# Substitutions in an antibody Fv against Thalassospira sulfide:quinone oxidoreductase

An arginine distinguished this site on sulfide:quinone oxidoreductase from Thalassospira: in the starting model, it formed salt bridges with glutamates from the antibody's CDR-H3 loop. Every structure and outcome described here was computed, not measured.

Target sequence: MKRLSDDLTVSPQLPLEAIDEIAKAGYKTIICNRPDDEDPGQPSFAEISAKAEAAGIKAIFQPVVSGNVTDADADAFAANLADAAKPIFAYCRTGTRCTILWSLANAGALPVQDIIKSASDAGYDMSPLLPRIAARA

Starting Fv: VH: QVQLVQSGAEVKKPGASVKVSCKAFGYTFGNAPVHWVRQAPGQGLEWVGWILFGSGTTNYAQKFQGRVTMTRDTSISTAYMELSRLRSDDTAVYYCAREPQLSEVLDIWGQGTMVTVSS VL: DIQMTQSPSSVSASVGDRVTIACRASESIGNLLNWYQQRPGKAPQLLIYAASNLESGVPSRFSGSGSGTDFTLTINSLQPEDFATYYCQQYKRTALTFGGGTKLEIK

Predicted starting complex, target first:
């Protein structure tokens, strides 16, 4: 798991067991950006949500299909980031979709160079997305 | 200029283990997957698994669970695949391949490592 | 795992011919399908991604089509360098699977 900002951490797919550790670390919200049934062994959002709620964490389902992150998806993610209790933990298969959403959600709010650097420091190369981030600014 | 360079060919006896390396040049994997795919002589391509280079998280094909271990050394941009309890039907060329950050493709492949298992 | 079935397993053709290779998934995979070309003694090379998009540098005589369970790779006006083995590959699931390959040979 890697921080993109003070408020947001991104991660690859969580096992159900990891939710207790996320709760102990003080996270208030989990956002799932992964559609159900991408992997036969994948915990469903229903399973994640049930475990999160038992641990006092709100779970939000915002699935995004890989390779097709839209501006509407970015706007919805921005709204979730604004409204959700912080700090927020977002996950998908590798953390990449979450990082794309964050990058597009922050277009115009952060300098594009800062978006690219923060993603790169977390291990996610968003530099090919630069023209799209700039266009949304 | 991106290149994946693999370790040399190996000859092993049944029951042994082999460890193949895959070093990146002109590229930093970051937290993106490195895949391993094998090809037996005259046969098609078979996915072995992947490792998220940054975190070390792995995902293995069920056929290889319990026999394969994928690791990496981030300081030298190198991924590894170790296969244990080798048998003759493990004879194959083993490829590493990168999945770039923004697309789920295998766009750059290593040259392949021939592993021969014979008694 | 999602099984990928290619047909034919081999095809003989002449330079200038049009060739069509079929790939069928055991369940719907949307457009989450890639095509690879493998020349003898070489690693596979990405040819088409997301069912129909040509990878950079791939000649326009290659095209991909289909969605759901049925996919097609078409090569218009074969060139000498096109004689190779072609593989489809699904990525709907983390456990990637490849078709059995189609070997394209000189007639």
């Amino acid at each position: 798991m890697k921080r993109l900002s003070d408020d947001l951490t991104v991660s690859p797919q969580l096992p159900l067991e990891a939710i207790d550790e996320i709760a102990k670390a003080g996270y208030k919200t989990i956002i799932c950006n992964r559609p159900d049934d991408e992997d036969p062994g994948q915990p469903s959002f229903a399973e994640i949500s049930a475990k999160a709620e038992a641990a006092g964490i709100k779970a939000i389902f915002q699935p995004v299909v890989s390779g097709n992150v839209t501006d509407a998806d970015a706007d919805a993610f921005a709204a979730n980031l604004a409204d959700a209790a912080k700090p927020i933990f977002a996950y998908c298969r590798t953390g990449t979709r979450c990082t794309i959403l964050w990058s597009l959600a922050n277009a115009g709010a952060l300098p594009v160079q800062d978006i690219i650097k923060s993603a790169s420091d977390a291990g996610y190369d968003m530099s090919p997305l630069l023209p799209r981030i700039a266009a949304r600014a | 200029q991106v290149q994946l360079v693999q370790s040399g060919a190996e000859v092993k006896k049944p029951g042994a283990s082999v460890k193949v390396s895959c070093k990146a040049f002109g590229y930093t994997f970051g937290n993106a997957p490195v895949h391993w795919v094998r090809q037996a002589p005259g046969q098609g391509l078979e996915w072995v698994g992947w490792i998220l280079f940054g975190s070390g998280t792995t995902n293995y094909a069920q056929k290889f669970q319990g026999r394969v271990t994928m690791t990496r050394d981030t300081s030298i941009s190198t991924a590894y695949m170790e296969l244990s309890r080798l048998r003759s039907d493990d004879t194959a060329v083993y490829y590493c391949a990168r999945e770039p950050q923004l697309s789920e493709v295998l766009d750059i492949w290593g040259q392949g490592t021939m592993v021969t298992v014979s008694s | 795992d999602i099984q990928m079935t290619q047909s034919p397993s081999s095809v003989s053709a002449s330079v200038g011919d049009r060739v069509t290779i079929a790939c069928r998934a055991s369940e719907s995979i949307g457009n989450l399908l890639n095509w690879y070309q493998q020349r003898p003694g070489k690693a596979p090379q990405l040819l088409i991604y997301a069912a129909s998009n040509l990878e950079s540098g791939v000649p326009s005589r290659f095209s991909g089509s289909g969605s759901g369970t049925d996919f097609t790779l078409t090569i218009n006006s074969l060139q000498p360098e096109d004689f190779a083995t072609y593989y489809c590959q699904q990525y709907k699931r983390t456990a990637l699977t490849f078709g059995g390959g189609t070997k394209l040979e000189i007639k």

HC and LC denote the binder's heavy and light chains. Numbering is sequential along each chain.

## Trial 1: HC N31→I and HC L52→W

HC N31, in CDR-H1, shared a backbone hydrogen bond with target G123 and rested against target Y124. HC L52, in CDR-H2, lay against target P12 and T94. Predicted affinity for the variant fell sharply, and the starting design remained the current lead. No reliable pose emerged, so crowding by tryptophan was only a possible explanation.

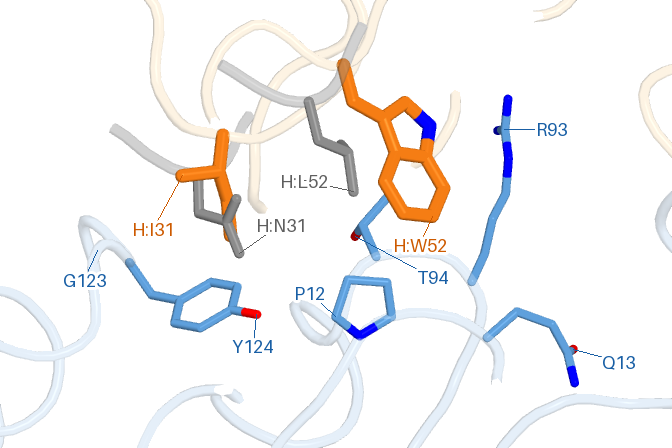
HC N31→I and HC L52→W with target P12, T94, G123 and Y124, showing old side chains in gray, new ones in orange and target residues in blue. The close-ups each come from a single predicted structure, whose polar contacts are dashed; the text follows the consensus of the predictions, so the two can differ.

## Trial 2: LC K92→R and LC R93→I

Both original CDR-L3 residues only grazed target E38. The variant showed essentially unchanged predicted binding and was not kept. LC R92 brushed target D37 and E38, while LC I93 settled against E38. These peripheral contacts probably contributed little.

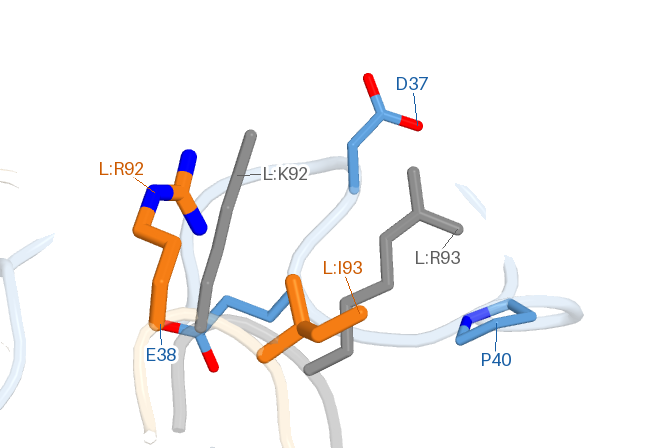
LC K92→R and LC R93→I with target D37, E38 and P40.

## Trial 3: HC N31→F and LC T94→H

HC N31 adjoined target G123 and Y124, while LC T94, in CDR-L3, hydrogen-bonded to target R34 and D39. When we introduced both substitutions, we saw far looser predicted binding. The discarded variant could not be placed confidently; perhaps rings fitted poorly where small polar groups had sat.

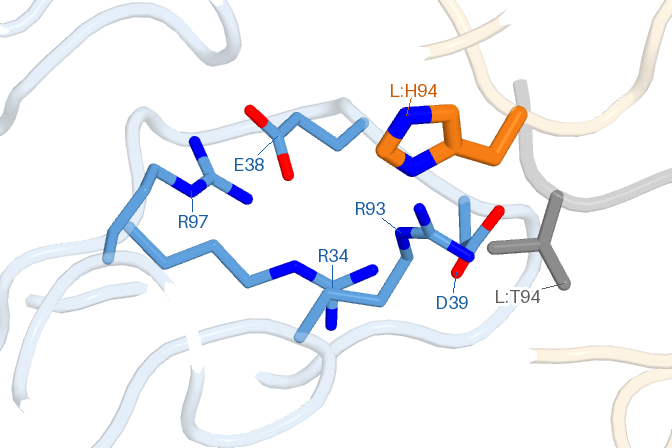
LC T94→H with target R34, E38 and D39.

## Trial 4: HC N31→L and HC Q101→W

HC N31 and HC Q101 both touched target Y124. The glutamine, in CDR-H3, also hydrogen-bonded to target T96 and the backbone of target D125. Predicted affinity dropped steeply, leaving the current lead in place. The pose was uncertain, but removing both amides plausibly cost polar contacts.

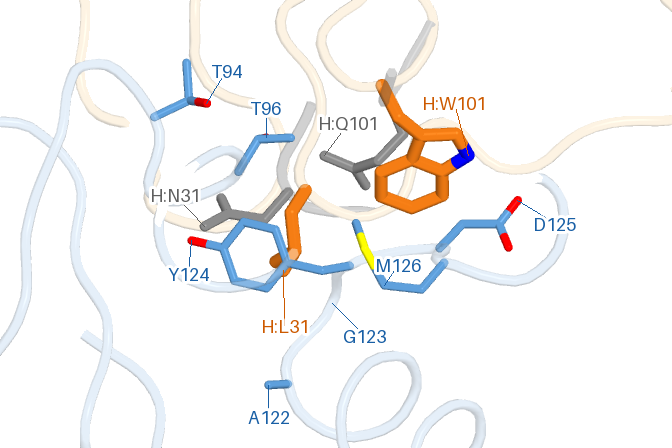
HC N31→L and HC Q101→W, overlaid on the earlier pose, with target T96, G123, Y124 and D125.

## Trial 5: HC N31→Y and LC R93→I

HC N31 met target G123 and Y124, and LC R93 skimmed target E38. The variant showed much poorer predicted binding, lacked a dependable pose and was dropped. Because trial 2 had tolerated LC I93, suspicion fell on the tyrosine, although it was not tested alone.

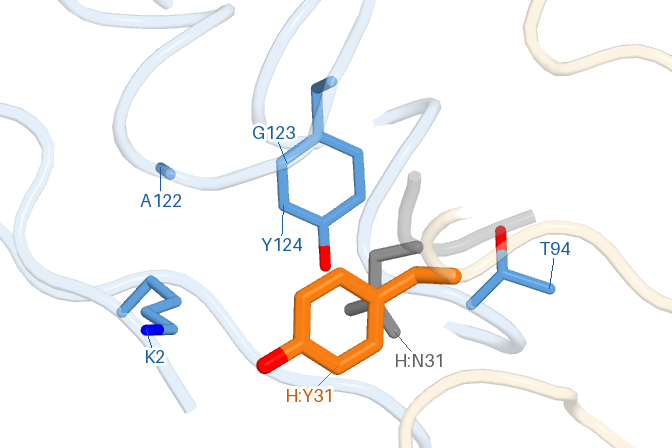
HC N31→Y with target A122, G123 and Y124.

## Trial 6: HC P33→W and HC Q101→S

HC P33, in CDR-H1, sat against target T94, while HC Q101 reached target T96, Y124 and D125. With these substitutions we saw much looser modelled binding, and neither was retained. No trustworthy complex resulted. Tryptophan may have been too bulky, or serine too short.

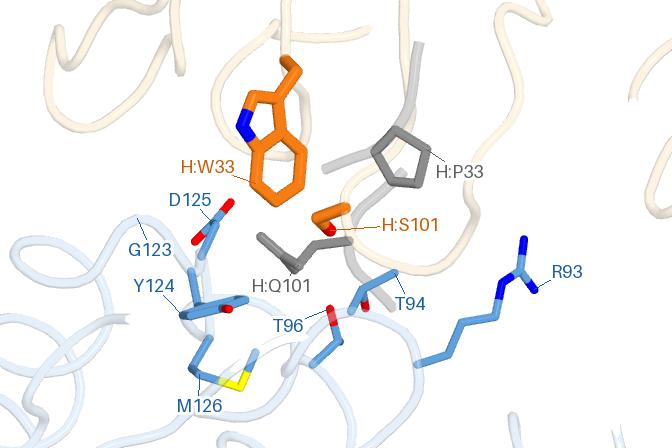
HC P33→W and HC Q101→S with target T94, T96, Y124 and D125.

## Trial 7: HC S55→D and HC E99→A

HC S55, in CDR-H2, scarcely reached target P12, while HC E99, in CDR-H3, formed a salt bridge with target R93. Predicted affinity plunged, and the variant was set aside without a credible pose. Alanine could not supply that bridge, and aspartate may have suited the nonpolar proline poorly.

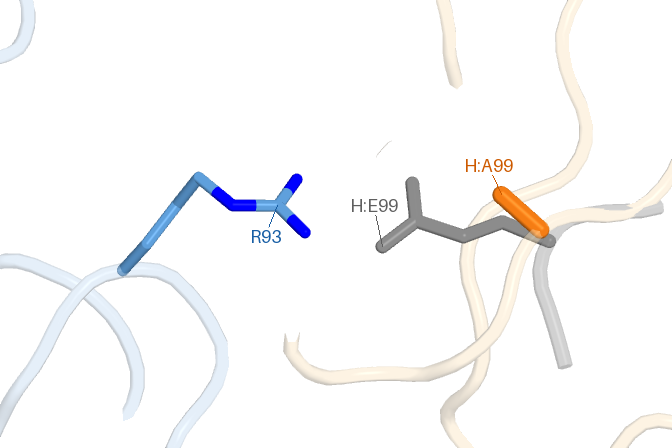
HC E99→A, overlaid on the earlier pose, with target R93.

## Trial 8: HC N31→D and HC E99→D

HC N31 contacted target G123 and Y124, and HC E99 paired with target R93. The variant showed far poorer computed binding and was rejected. Its placement was unreliable. Even similar side chains differ: added charge at HC 31 or shorter reach at HC 99 could have mattered.

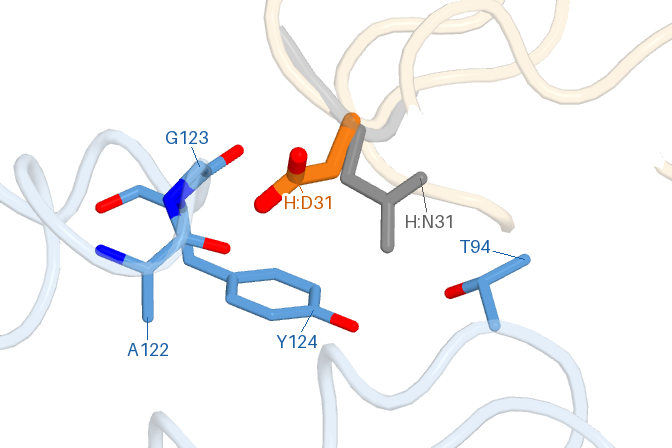
HC N31→D, overlaid on the earlier pose, with target A122, G123 and Y124.

## Trial 9: HC P33→V and HC L52→P

Both original residues leaned on target T94, and HC L52 also met target P12. On introducing the pair, we saw far looser predicted binding, so the current lead stood. The geometry was unresolved. Proline restricts the backbone, so removing or adding it may have reshaped either loop.

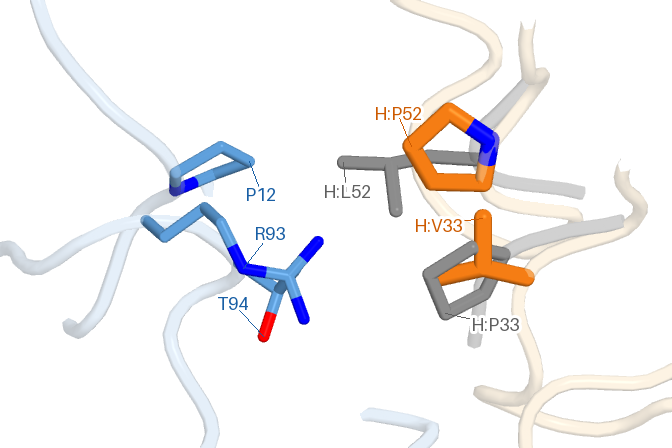
HC P33→V and HC L52→P, overlaid on the earlier pose, with target P12, R93 and T94.

## Trial 10: HC P33→L and HC L102→M

HC P33 touched target T94, while HC L102, in CDR-H3, occupied a hydrophobic patch of target I100, M126 and P128. Predicted affinity went down greatly, with no convincing pose, and the pair was discarded. Every replacement of HC P33 had accompanied a large loss, suggesting a need for its compact ring, though none was isolated.

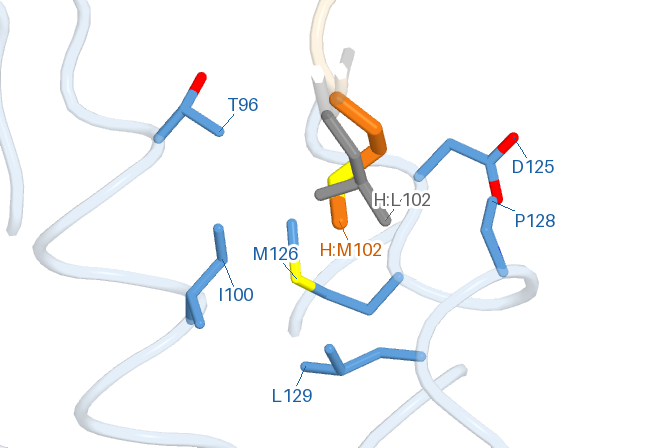
HC L102→M with target I100, M126, P128 and L129.

## Trial 11: HC S55→I and LC T94→S

HC S55 lay at the edge of target P12, and LC T94 hydrogen-bonded to target R34 and D39. The variant showed better predicted binding and became the current lead. HC I55 now pressed against target P12, while the backbone of LC S94 hydrogen-bonded to target E38 and D39. Either the added nonpolar contact or the rearranged bonds could have helped.

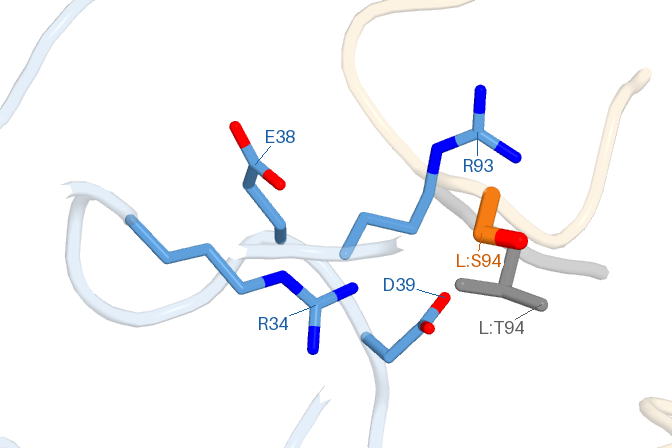
LC T94→S with target R34, E38 and D39.

## Trial 12: HC L102→F and LC S94→T

HC L102 now contacted target I100, M126, P128 and L129, and LC S94 bonded to target E38 and D39. When we made these substitutions, we saw much looser predicted binding, and the current lead held. HC F102 covered the same patch, but HC Q101 lost its hydrogen bond to target T96 and its packing against target D125. LC T94 bonded to target D39 but not E38. The larger ring may have displaced CDR-H3.

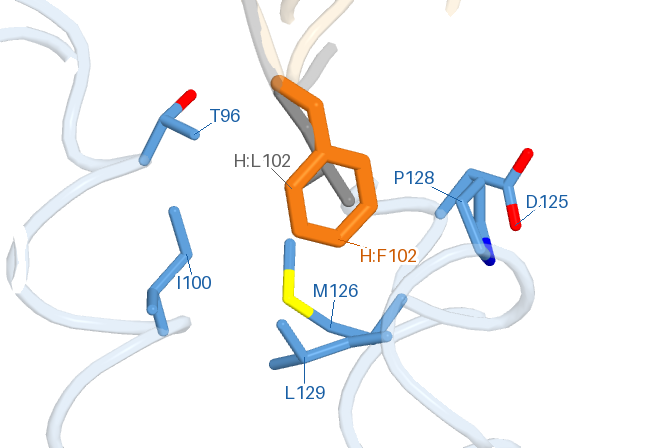
HC L102→F with target I100, M126, P128 and L129.

## Trial 13: HC G30→Q and HC Q101→S

HC G30, in CDR-H1, hardly met target G123, while HC Q101 engaged target T96, Y124 and D125. Predicted affinity went down, and neither substitution was kept. HC Q30 rested on target G123. HC S101 preserved the contacts with target D125 but not T96 or Y124, so its shorter reach may have contributed.

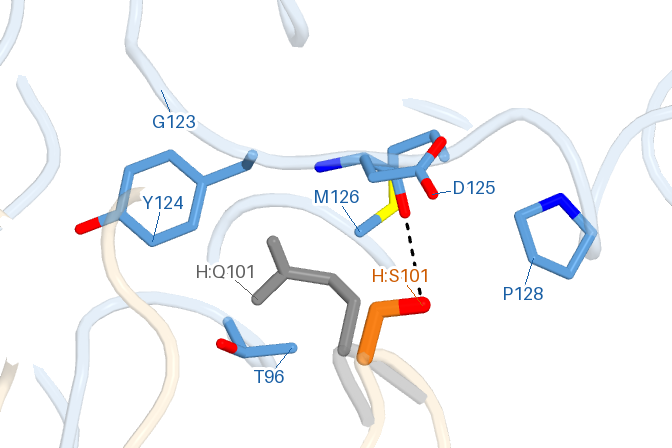
HC Q101→S with target T96, Y124 and D125.

## Trial 14: HC P100→N and LC A95→P

HC P100, in CDR-H3, had no persistent target contact, and LC A95, in CDR-L3, only brushed target D39. The variant showed better modelled binding and became the current lead. Neither new residue steadily touched the target. However, HC E104 gained a salt bridge with target R97, and LC R93 settled against target D37. HC Q101 lost its bond to target T96 and its packing against target Y124 and D125. The proline changes probably acted indirectly, through loop shape.

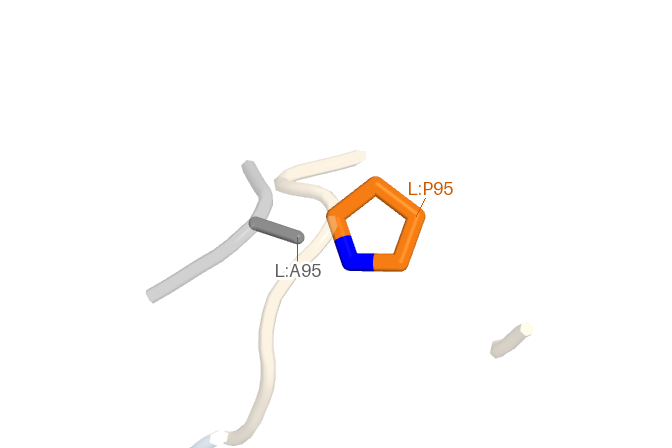
LC A95→P, with no target residue near enough to be drawn.

## Trial 15: HC L102→I and LC S94→T

HC L102 still lay on target I100, M126, P128 and L129, and LC S94 hydrogen-bonded to target E38 and D39. With this pair we saw tighter predicted binding, giving a new current lead. Both new residues kept the same partners, so the contacts did not explain the gain. The contrast with trial 12 suggested that isoleucine fitted better than phenylalanine, although the surrounding loops also differed.

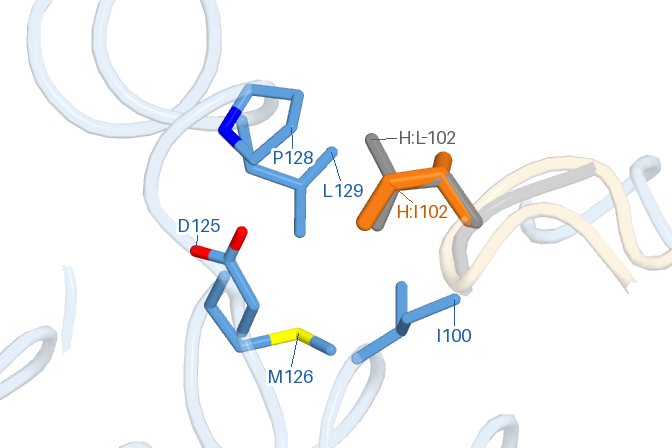
HC L102→I with target I100, M126, P128 and L129.

## Trial 16: HC I55→N and HC S103→L

HC I55 by now only grazed target P12, while HC S103, in CDR-H3, skimmed target S66 and G67. Predicted affinity stayed about the same, and the current lead was retained. HC N55 lightly touched target P12, and HC L103 brushed target G67. Such marginal contact probably left room for varied chemistry.

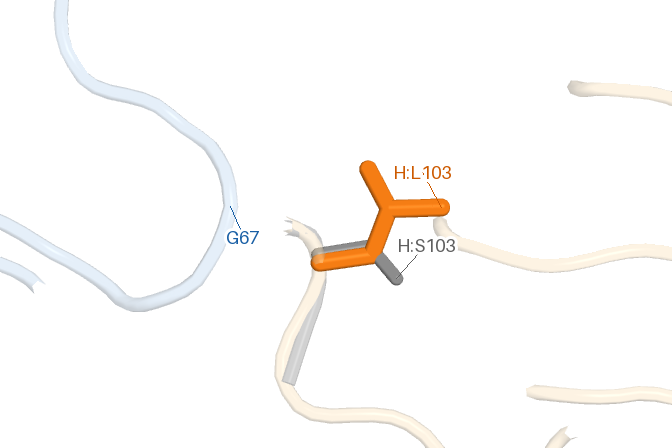
HC S103→L with target G67.

## Trial 17: LC L32→R and LC T94→R

LC L32, in CDR-L1, rested against target V65, and LC T94 hydrogen-bonded to target E38 and D39. The variant showed poorer predicted binding and was not adopted. LC R32 still met target V65. LC R94 formed a salt bridge with target D39 but approached the positive charges of target R34 and R93. Elsewhere, HC I55 regained packing against target P12, while HC N59 lost its hydrogen bond to target D39 and HC E104 its contact with target T96. Repulsion may have outweighed the new bridge.

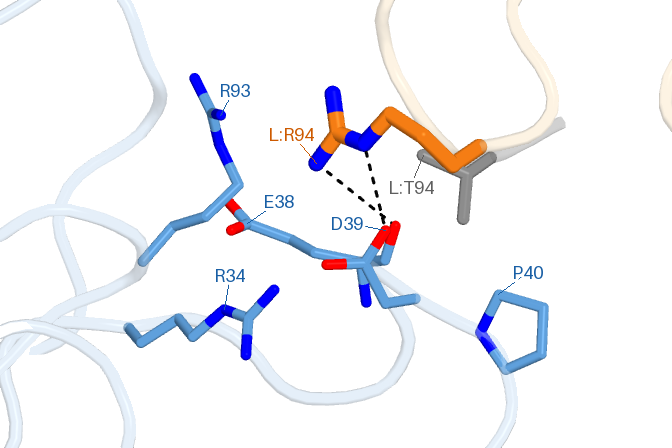
LC T94→R with target R34, E38, D39 and R93.

## The final design and what the target favored

The best design came from trial 15 and was predicted to bind far better than the start, with a confidently modelled interface. It carried HC S55→I, HC P100→N, HC L102→I and LC A95→P, with LC 94 back at threonine.

Final Fv: VH: QVQLVQSGAEVKKPGASVKVSCKAFGYTFGNAPVHWVRQAPGQGLEWVGWILFGIGTTNYAQKFQGRVTMTRDTSISTAYMELSRLRSDDTAVYYCARENQISEVLDIWGQGTMVTVSS VL: DIQMTQSPSSVSASVGDRVTIACRASESIGNLLNWYQQRPGKAPQLLIYAASNLESGVPSRFSGSGSGTDFTLTINSLQPEDFATYYCQQYKRTPLTFGGGTKLEIK

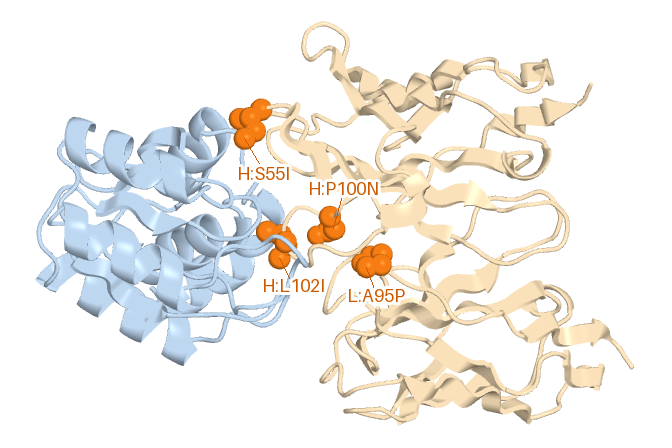
The final complex, with the target in pale blue, the binder in pale orange and side chains that differ from the start as orange spheres.

The predictions favored long acidic side chains facing the target's arginines: HC E99 and HC E104 paired with target R93, and HC E104 also reached target R97 and S66. Aliphatic groups suited the nonpolar surfaces, with HC I102 on the patch around target M126, HC L52 on target P12, HC P33 on target T94 and LC L32 on target V65. Neutral amides supplied hydrogen bonds, from HC N31 to the backbone of target A122 and G123, HC Q101 to that of target D125, and HC N59 to target D39. A small hydroxyl residue suited LC 94, while HC N100 and LC P95 were favored together, probably for loop shape.

Because substitutions came in pairs, individual preferences remained inferences. The predictions argued against replacing HC N31, HC P33 or HC L52, shortening HC E99 or HC Q101, placing aromatic bulk at HC 101 or HC 102, and putting a large or positive side chain at LC 94.